# Changing a minibinder against a lumazine-binding protein

The starting design is a helical minibinder of 73 residues, modelled with its first three helices against a lumazine-binding protein from Alphaproteobacteria. Nothing here was measured: both the structures and the outcomes are computed predictions.

The target sequence, which may be one domain of the protein: MDEEERAIHAVVETYVAGFNRGNKQLLLHALHPRFVSSGLVDGKLQWDSAEEFASFCAESAPDPDGPVPDWKMETLFISGQTAVVVVRDRWGNRQFHDSLILLKDKGRWQIVFKAFHGLG

The starting binder: SRREEQERVVEELLEEAEEYGMSGEEYYEVLIAAFNDEGGAYMLQSELSALMGREVDREEMKEILDLYLEAVQ

Structure prediction before any mutation:
């Protein structure tokens, strides 16, 4: 695994651990200050900031003390200081595809946008 | 000097806190949460090394975080 792929893998691992454990501070470290999360919930697009998403996770994580559920990086495409990743991850009994846009700045990759789709 | 370089990096981290809309004290909690997580520590090391212009190890990362905490108290 090359250096940039390893770095992006660490960001995604931190993101998945952060939201599953409800660790707001860790999750905010993986998310860009301008982060947005969006996806369809009950037929309506949701739009959440980094703070809104991290707070929801801290309040609602289904098993914060348990092992982090399995996840898989399905795709990775790196172009300079930008990257696109699709992750299959889990929240409680539900699986998702998270499509993530990442930017690198000051030696640090961060997720700037998430579009999610529930797999059931 | 090493201390002067570390103090310059602390100033950069305080600017990051502003980007998140956090106080310096609030952002310290983000930094320490990252430091205490394997993936987060890797990310933090990469950033601090880039800001320092050289590789920093875990011991020096803690020195920088301690200096940060002193600056925000």
């Amino acid at each position: 695994m090359d250096e940039e792929e390893r770095a992006i893998h660490a960001v995604v691992e931190t993101y998945v651990a952060g939201f599953n454990r409800g660790n707001k501070q860790l999750l905010l470290h993986a998310l860009h200050p301008r982060f947005v999360s969006s996806g369809l919930v009950d037929g309506k697009l949701q739009w959440d900031s980094a703070e809104e998403f991290a707070s929801f996770c801290a309040e609602s994580a289904p098993d914060p003390d348990g092992p982090v559920p399995d996840w898989k990086m399905e795709t990775l495409f790196i172009s300079g200081q930008t990257a696109v990743v699709v992750v299959r991850d889990r929240w409680g009994n539900r699986q998702f595809h998270d499509s993530l846009i990442l930017l690198k700045d000051k030696g640090r990759w961060q997720i700037v946008f998430k579009a999610f789709h529930g797999l059931g | 000097s090493r201390r002067e370089e570390q103090e310059r990096v602390v100033e950069e981290l305080l600017e990051e806190a502003e980007e998140y809309g956090m106080s310096g004290e609030e952002y310290y909690e983000v930094l320490i949460a990252a430091f205490n997580d394997e993936g987060g520590a890797y990310m933090l090391q990469s950033e601090l090394s880039a800001l320092m212009g050289r590789e920093v190890d875990r011991e020096e990362m803690k020195e920088i975080l301690d200096l940060y905490l002193e600056a925000v108290q």

On binder helix 1, E12 and E16 form salt bridges with target K106 and R108, while Y20 hydrogen bonds to the target's backbone and side chains. Helix 2 lays V30, A33 and A34 against target Q25, L26 and H29, and a loop bearing D37 follows. Helix 3 sets Y42 and M43 against the target helix around A10, and pairs E47 with target R108. Each variant is made from, and compared with, the best design so far, called the baseline.

1. What does Y27E+D37Q do? The pair is predicted to be strongly deleterious. In the baseline, Y27 on binder helix 2 hydrogen bonds to target R108, and the binder's loop residue D37 rests on target L26. The variant cannot be placed reliably on the target, so there are no new contacts to interpret, and neither change can be blamed alone.

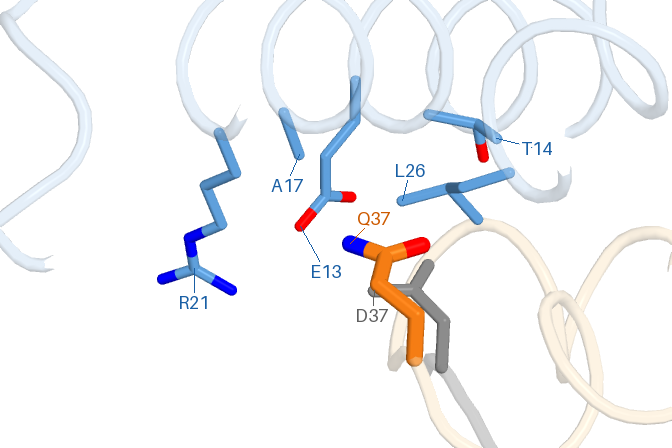
D37Q near target E13, T14, A17, R21 and L26, with the old side chain in gray, the new one in orange and target residues in blue. The close-ups each come from a single predicted structure, whose polar contacts are dashed; the discussion ignores those that don't recur across predictions.

2. How does G39Y+E47D fare on helix 3? This variant is expected to be a much weaker binder. Tyrosine reaches target E13 and A17, where glycine only grazed A10 and T14. The shorter aspartate keeps the salt bridge to target R108 and adds a hydrogen bond to H29. However, binder Y20 loses its bonds to the target backbone and binder E19 leaves target P33, suggesting that the new contacts come at the price of displacing helix 1.

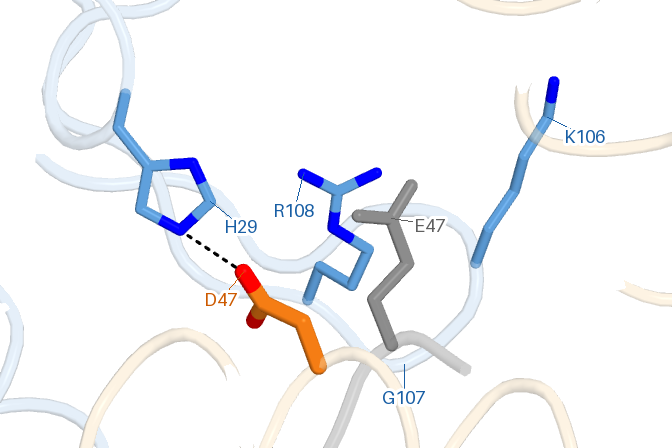
E47D beside target H29, K106, G107 and R108.

3. What about A50S, further along helix 3? It is predicted to be beneficial, and joins the baseline. Serine adds a small polar group near the target loop at K106 and G107, but like alanine it makes only glancing contact there. The contacts do not explain the gain.

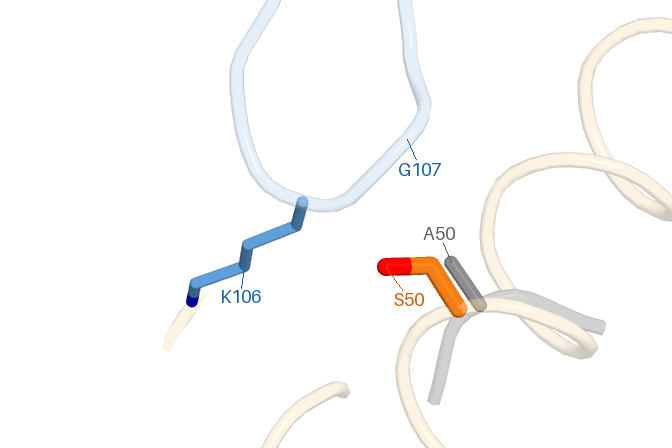
A50S beside target K106 and G107.

4. What happens with V30S on helix 2? A much weaker binder is expected. Valine fits against target Q25, L28 and H29, whereas serine hydrogen bonds to H29 and the Q25 backbone. Helix 1 contacts also change, with binder Y20 losing its bond to the backbone of target L28. The new polar bonds, which compete with water, seem a poor exchange for valine's nonpolar fit.

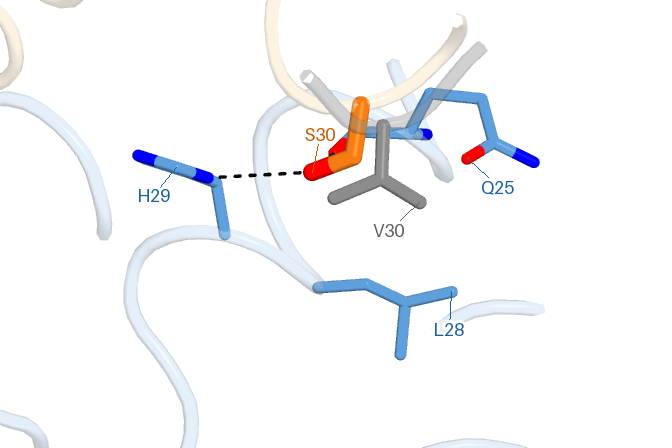
V30S with target Q25, L28 and H29.

5. What is the effect of Y20F on helix 1? The change is predicted to be highly deleterious. Tyrosine hydrogen bonds to the backbone of target L28 and L31, and to R108 and Q110. Phenylalanine keeps the ring against target P33 but has no hydroxyl to make those bonds. Since that group is the only chemical difference, its network probably helps anchor this helix.

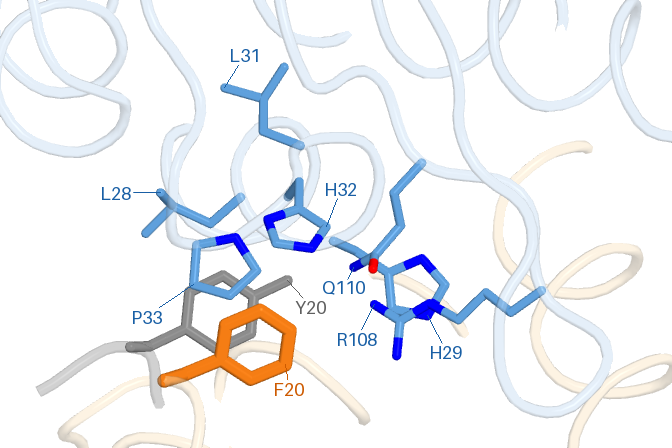
Y20F among target L28, L31, P33, R108 and Q110.

6. Where does G39A+M43A lead? It is expected to give a stronger binder, and both helix 3 changes enter the baseline. The methyl group added at binder position 39 meets target A10 and E13. At position 43, methionine lay against target A10, V11, T14 and H29, while alanine scarcely reaches V11 and H29. Redistributing bulk may let the helix sit more comfortably, though neither change is tested alone.

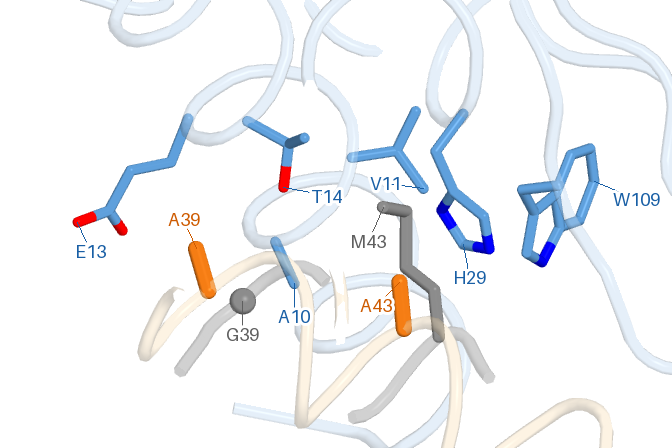
G39A and M43A near target A10, V11, E13, T14 and H29.

7. How does D37L+Y42F compare? The combination is predicted to be strongly deleterious. Leucine in the binder loop keeps the contact with target L26 and adds T14, and phenylalanine on helix 3 covers target R6, A7 and A10 just as tyrosine did. Both changes remove polar groups, but the contacts offer no clear reason for so large a drop.

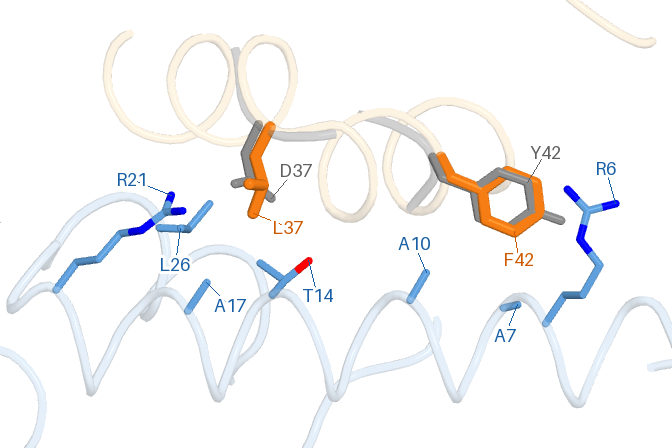
D37L and Y42F with target R6, A7, A10, T14 and L26.

8. What does A34L do on helix 2? Expected binding is much weaker. Alanine touches target H29, and leucine extends to L26 as well. Elsewhere, binder E12 loses its salt bridge to target K106, and binder Y27 its hydrogen bond to target R108. The larger side chain may act as a wedge, gaining local contact while shifting the rest of the interface.

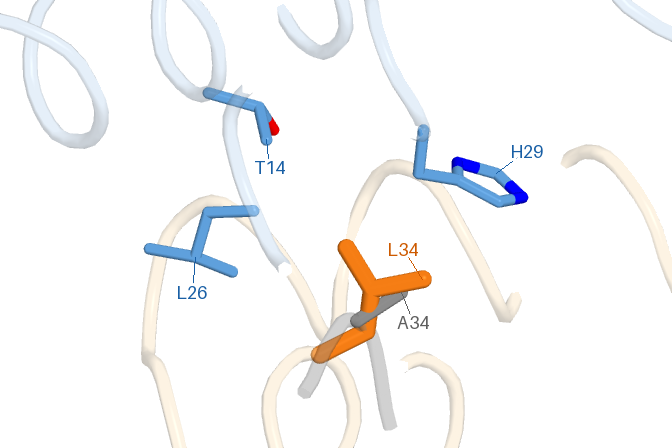
A34L beside target T14, L26 and H29.

9. Does E19D on helix 1 make a difference? It is predicted to be neutral, so the baseline keeps glutamate. Aspartate is shorter by a methylene group, but carries the same charge and still lies against target P33. That contact appears to tolerate either length.

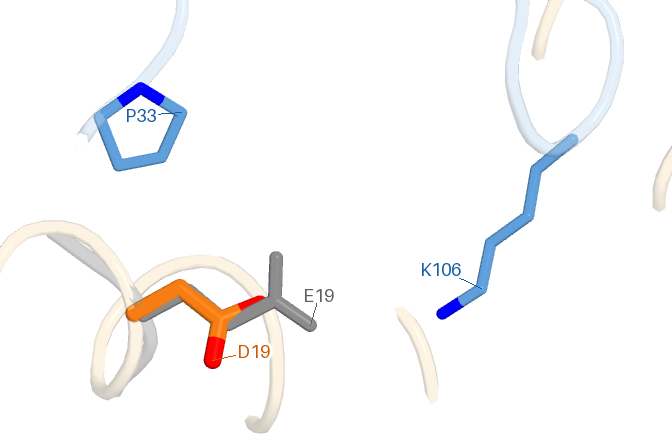
E19D near target P33 and K106.

10. What comes of D37Y in the loop? This change is predicted to be beneficial and is carried forward. Aspartate touched only target L26, while tyrosine spans A17 and L26 and hydrogen bonds to E13. A ring with a polar tip plausibly suits this nonpolar patch bordered by an acid. The leucine in variant 7 could not make that bond, although its accompanying change clouds the comparison.

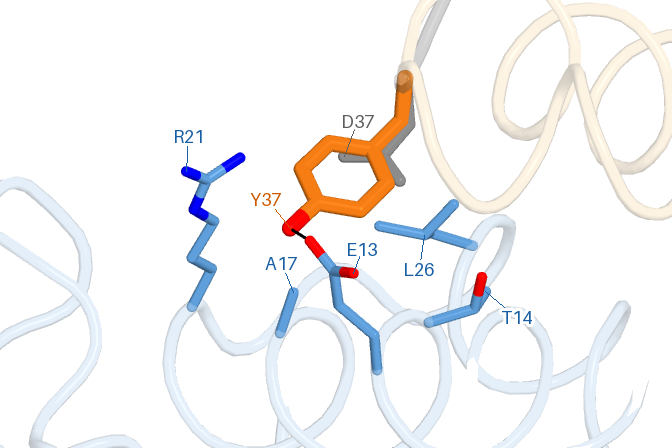
D37Y with target E13, T14, A17, R21 and L26.

11. How does Y20F+L51Y turn out? The variant is expected to be a weaker binder. Phenylalanine touches target H32 and P33 but again gives up the hydroxyl's hydrogen bonds. On helix 3, tyrosine leans on target K106 as leucine did. The drop is smaller than for Y20F alone, but the baseline has also changed, so L51Y cannot be credited with softening it.

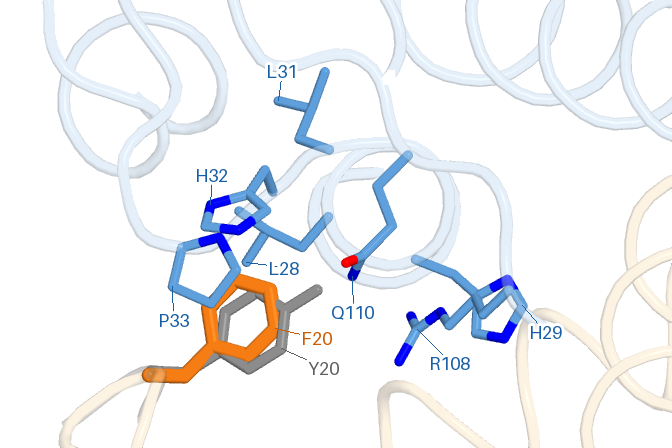
Y20F beside target L28, L31, H32, P33, R108 and Q110.

12. What about L31K+A34I on helix 2? Together they are predicted to be severely deleterious. In the baseline, binder L31 only skims target H29, and binder A34 sits against it. No reliable arrangement emerges for the variant. Crowding by isoleucine would agree with the A34L result, but the new lysine could also contribute.

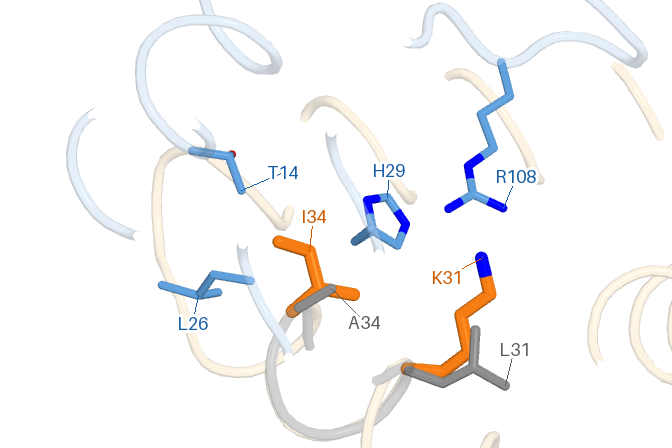
L31K and A34I near target T14, L26, H29 and R108.

13. What follows from A33M+Y37A? A far weaker binder is expected. The small binder A33 on helix 2 had nestled against target Q25 and L26, and binder Y37 had reached target E13, A17 and L26. The variant's placement is too uncertain to read contacts from. Added bulk, the missing ring or both could be responsible.

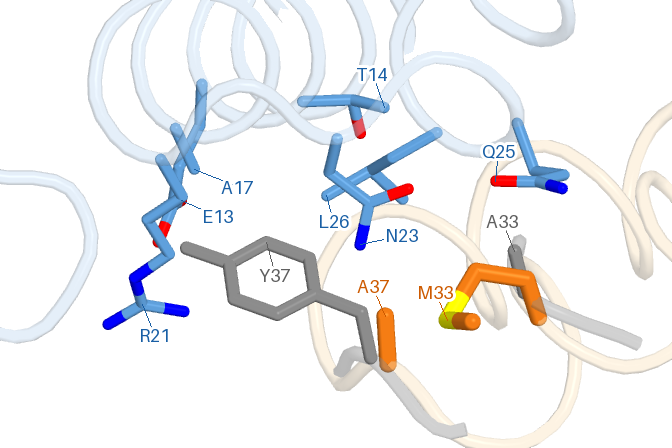
A33M and Y37A with target E13, A17, Q25 and L26.

14. How does S46Q on helix 3 affect the design? The predicted effect is neutral, and serine stays. Its hydrogen bond to the backbone of target G107 gives way to a faint contact from the longer glutamine. That bond therefore seems to contribute little.

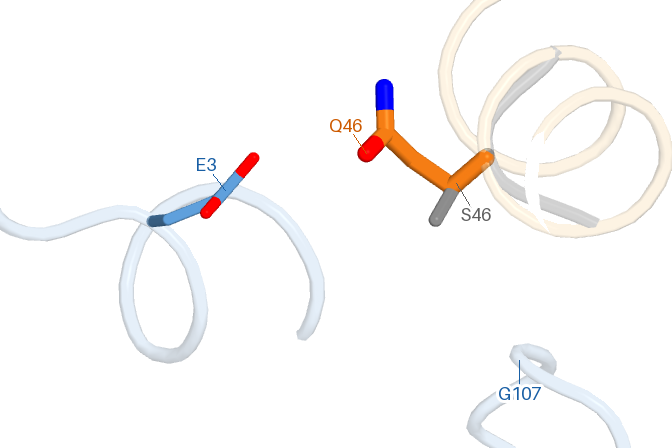
S46Q near target E3 and G107.

15. What does V30G do? It is predicted to be strongly deleterious. Without a side chain, this binder position loses target L28 and hardly meets Q25 and H29. Binder E12 and L51 also part from target K106. The lost packing is a likely cause, and glycine's flexibility may also loosen helix 2.

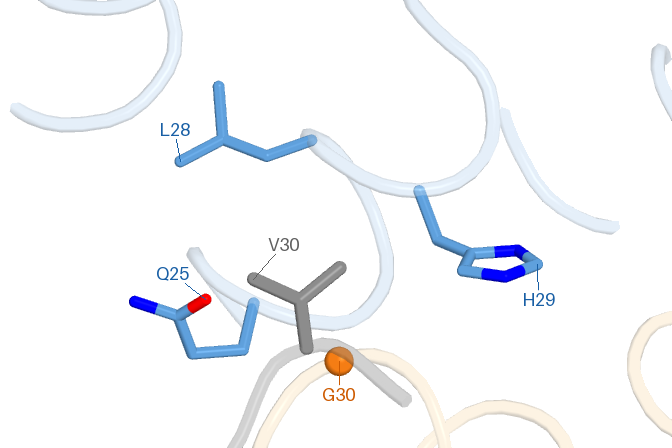
V30G beside target Q25, L28 and H29.

16. And what does V30L do? This variant is also expected to be a much weaker binder. Leucine retains valine's contacts with target Q25 and L28 but loses H29, and binder Y20 loses its bond to the backbone of target L28. Taken with serine and glycine, this suggests that the site needs valine's compact, branched shape as well as its nonpolar character.

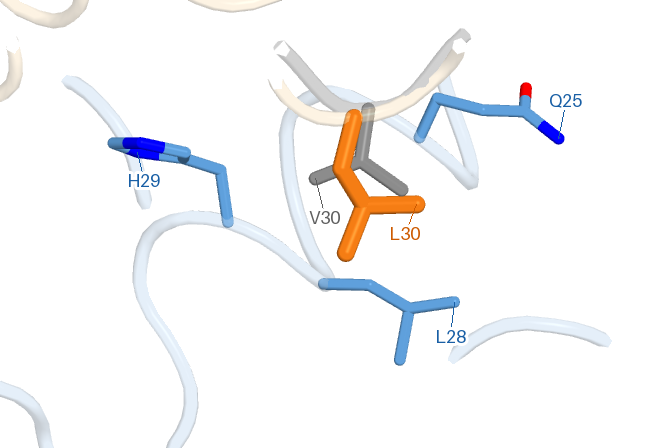
V30L among target Q25, L28 and H29.

17. What is the result of E47Q on helix 3? Predicted binding is essentially unchanged, and the change is not kept. Glutamine gives up the salt bridge to target R108 but stays against that residue and hydrogen bonds to H29. Either the charge matters little here or the new contacts compensate for it.

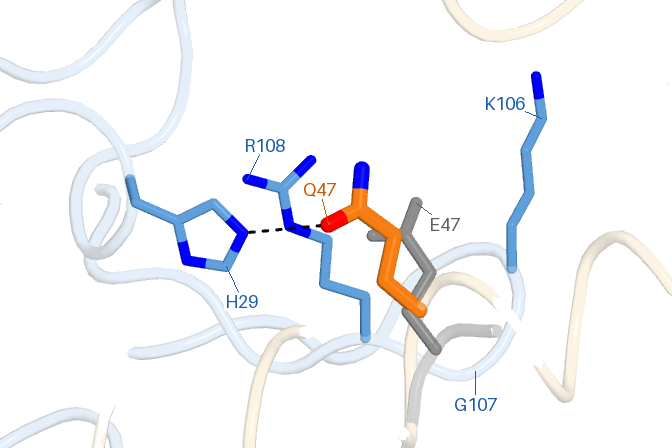
E47Q with target H29, K106, G107 and R108.

18. What happens when S50A restores the original alanine? The reversal is predicted to be neutral, so the baseline retains serine. Both residues only brush target K106 and G107, though with alanine, binder S46 loses its bond to the G107 backbone. The advantage of serine in variant 3 may depend on the surrounding sequence, which has since changed.

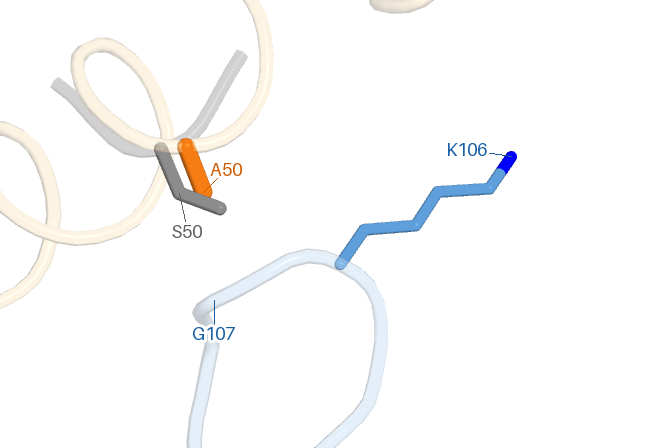
S50A near target K106 and G107.

The best design overall carries D37Y+G39A+M43A+A50S. It is expected to be a much stronger binder than the starting design, and its interface is predicted with confidence.

Its sequence: SRREEQERVVEELLEEAEEYGMSGEEYYEVLIAAFNYEAGAYALQSELSSLMGREVDREEMKEILDLYLEAVQ

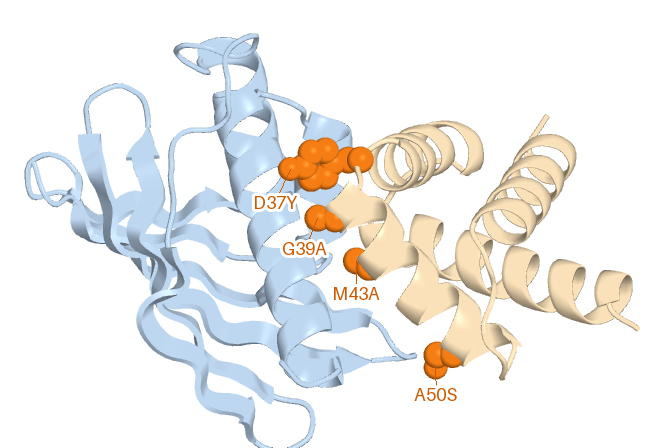
The final complex, with the target in pale blue, the binder in pale orange and the side chains that differ from the start as orange spheres.

Against this target, the predictions most clearly favor tyrosine at binder position 20 and valine at 30. The tyrosine sets its ring against target P33 and hydrogen bonds to R108, Q110 and the nearby backbone. The valine fits target Q25, L28 and H29, where smaller, polar and larger replacements all fare badly. Tyrosine is also favored at binder position 37, covering target A17 and L26 while bonding to E13.

Where the helices approach the target closely, the predictions favor small side chains: alanine at binder position 34, and alanines at 39 and 43 as a pair. Binder positions 19, 46, 47 and 50 tolerate the modest changes tried singly. The things to avoid are removing the hydroxyl of binder Y20, reshaping binder V30 and enlarging binder A34. New local contacts deserve caution too, since several variants that gain them lose helix 1 contacts and are predicted to bind much more weakly.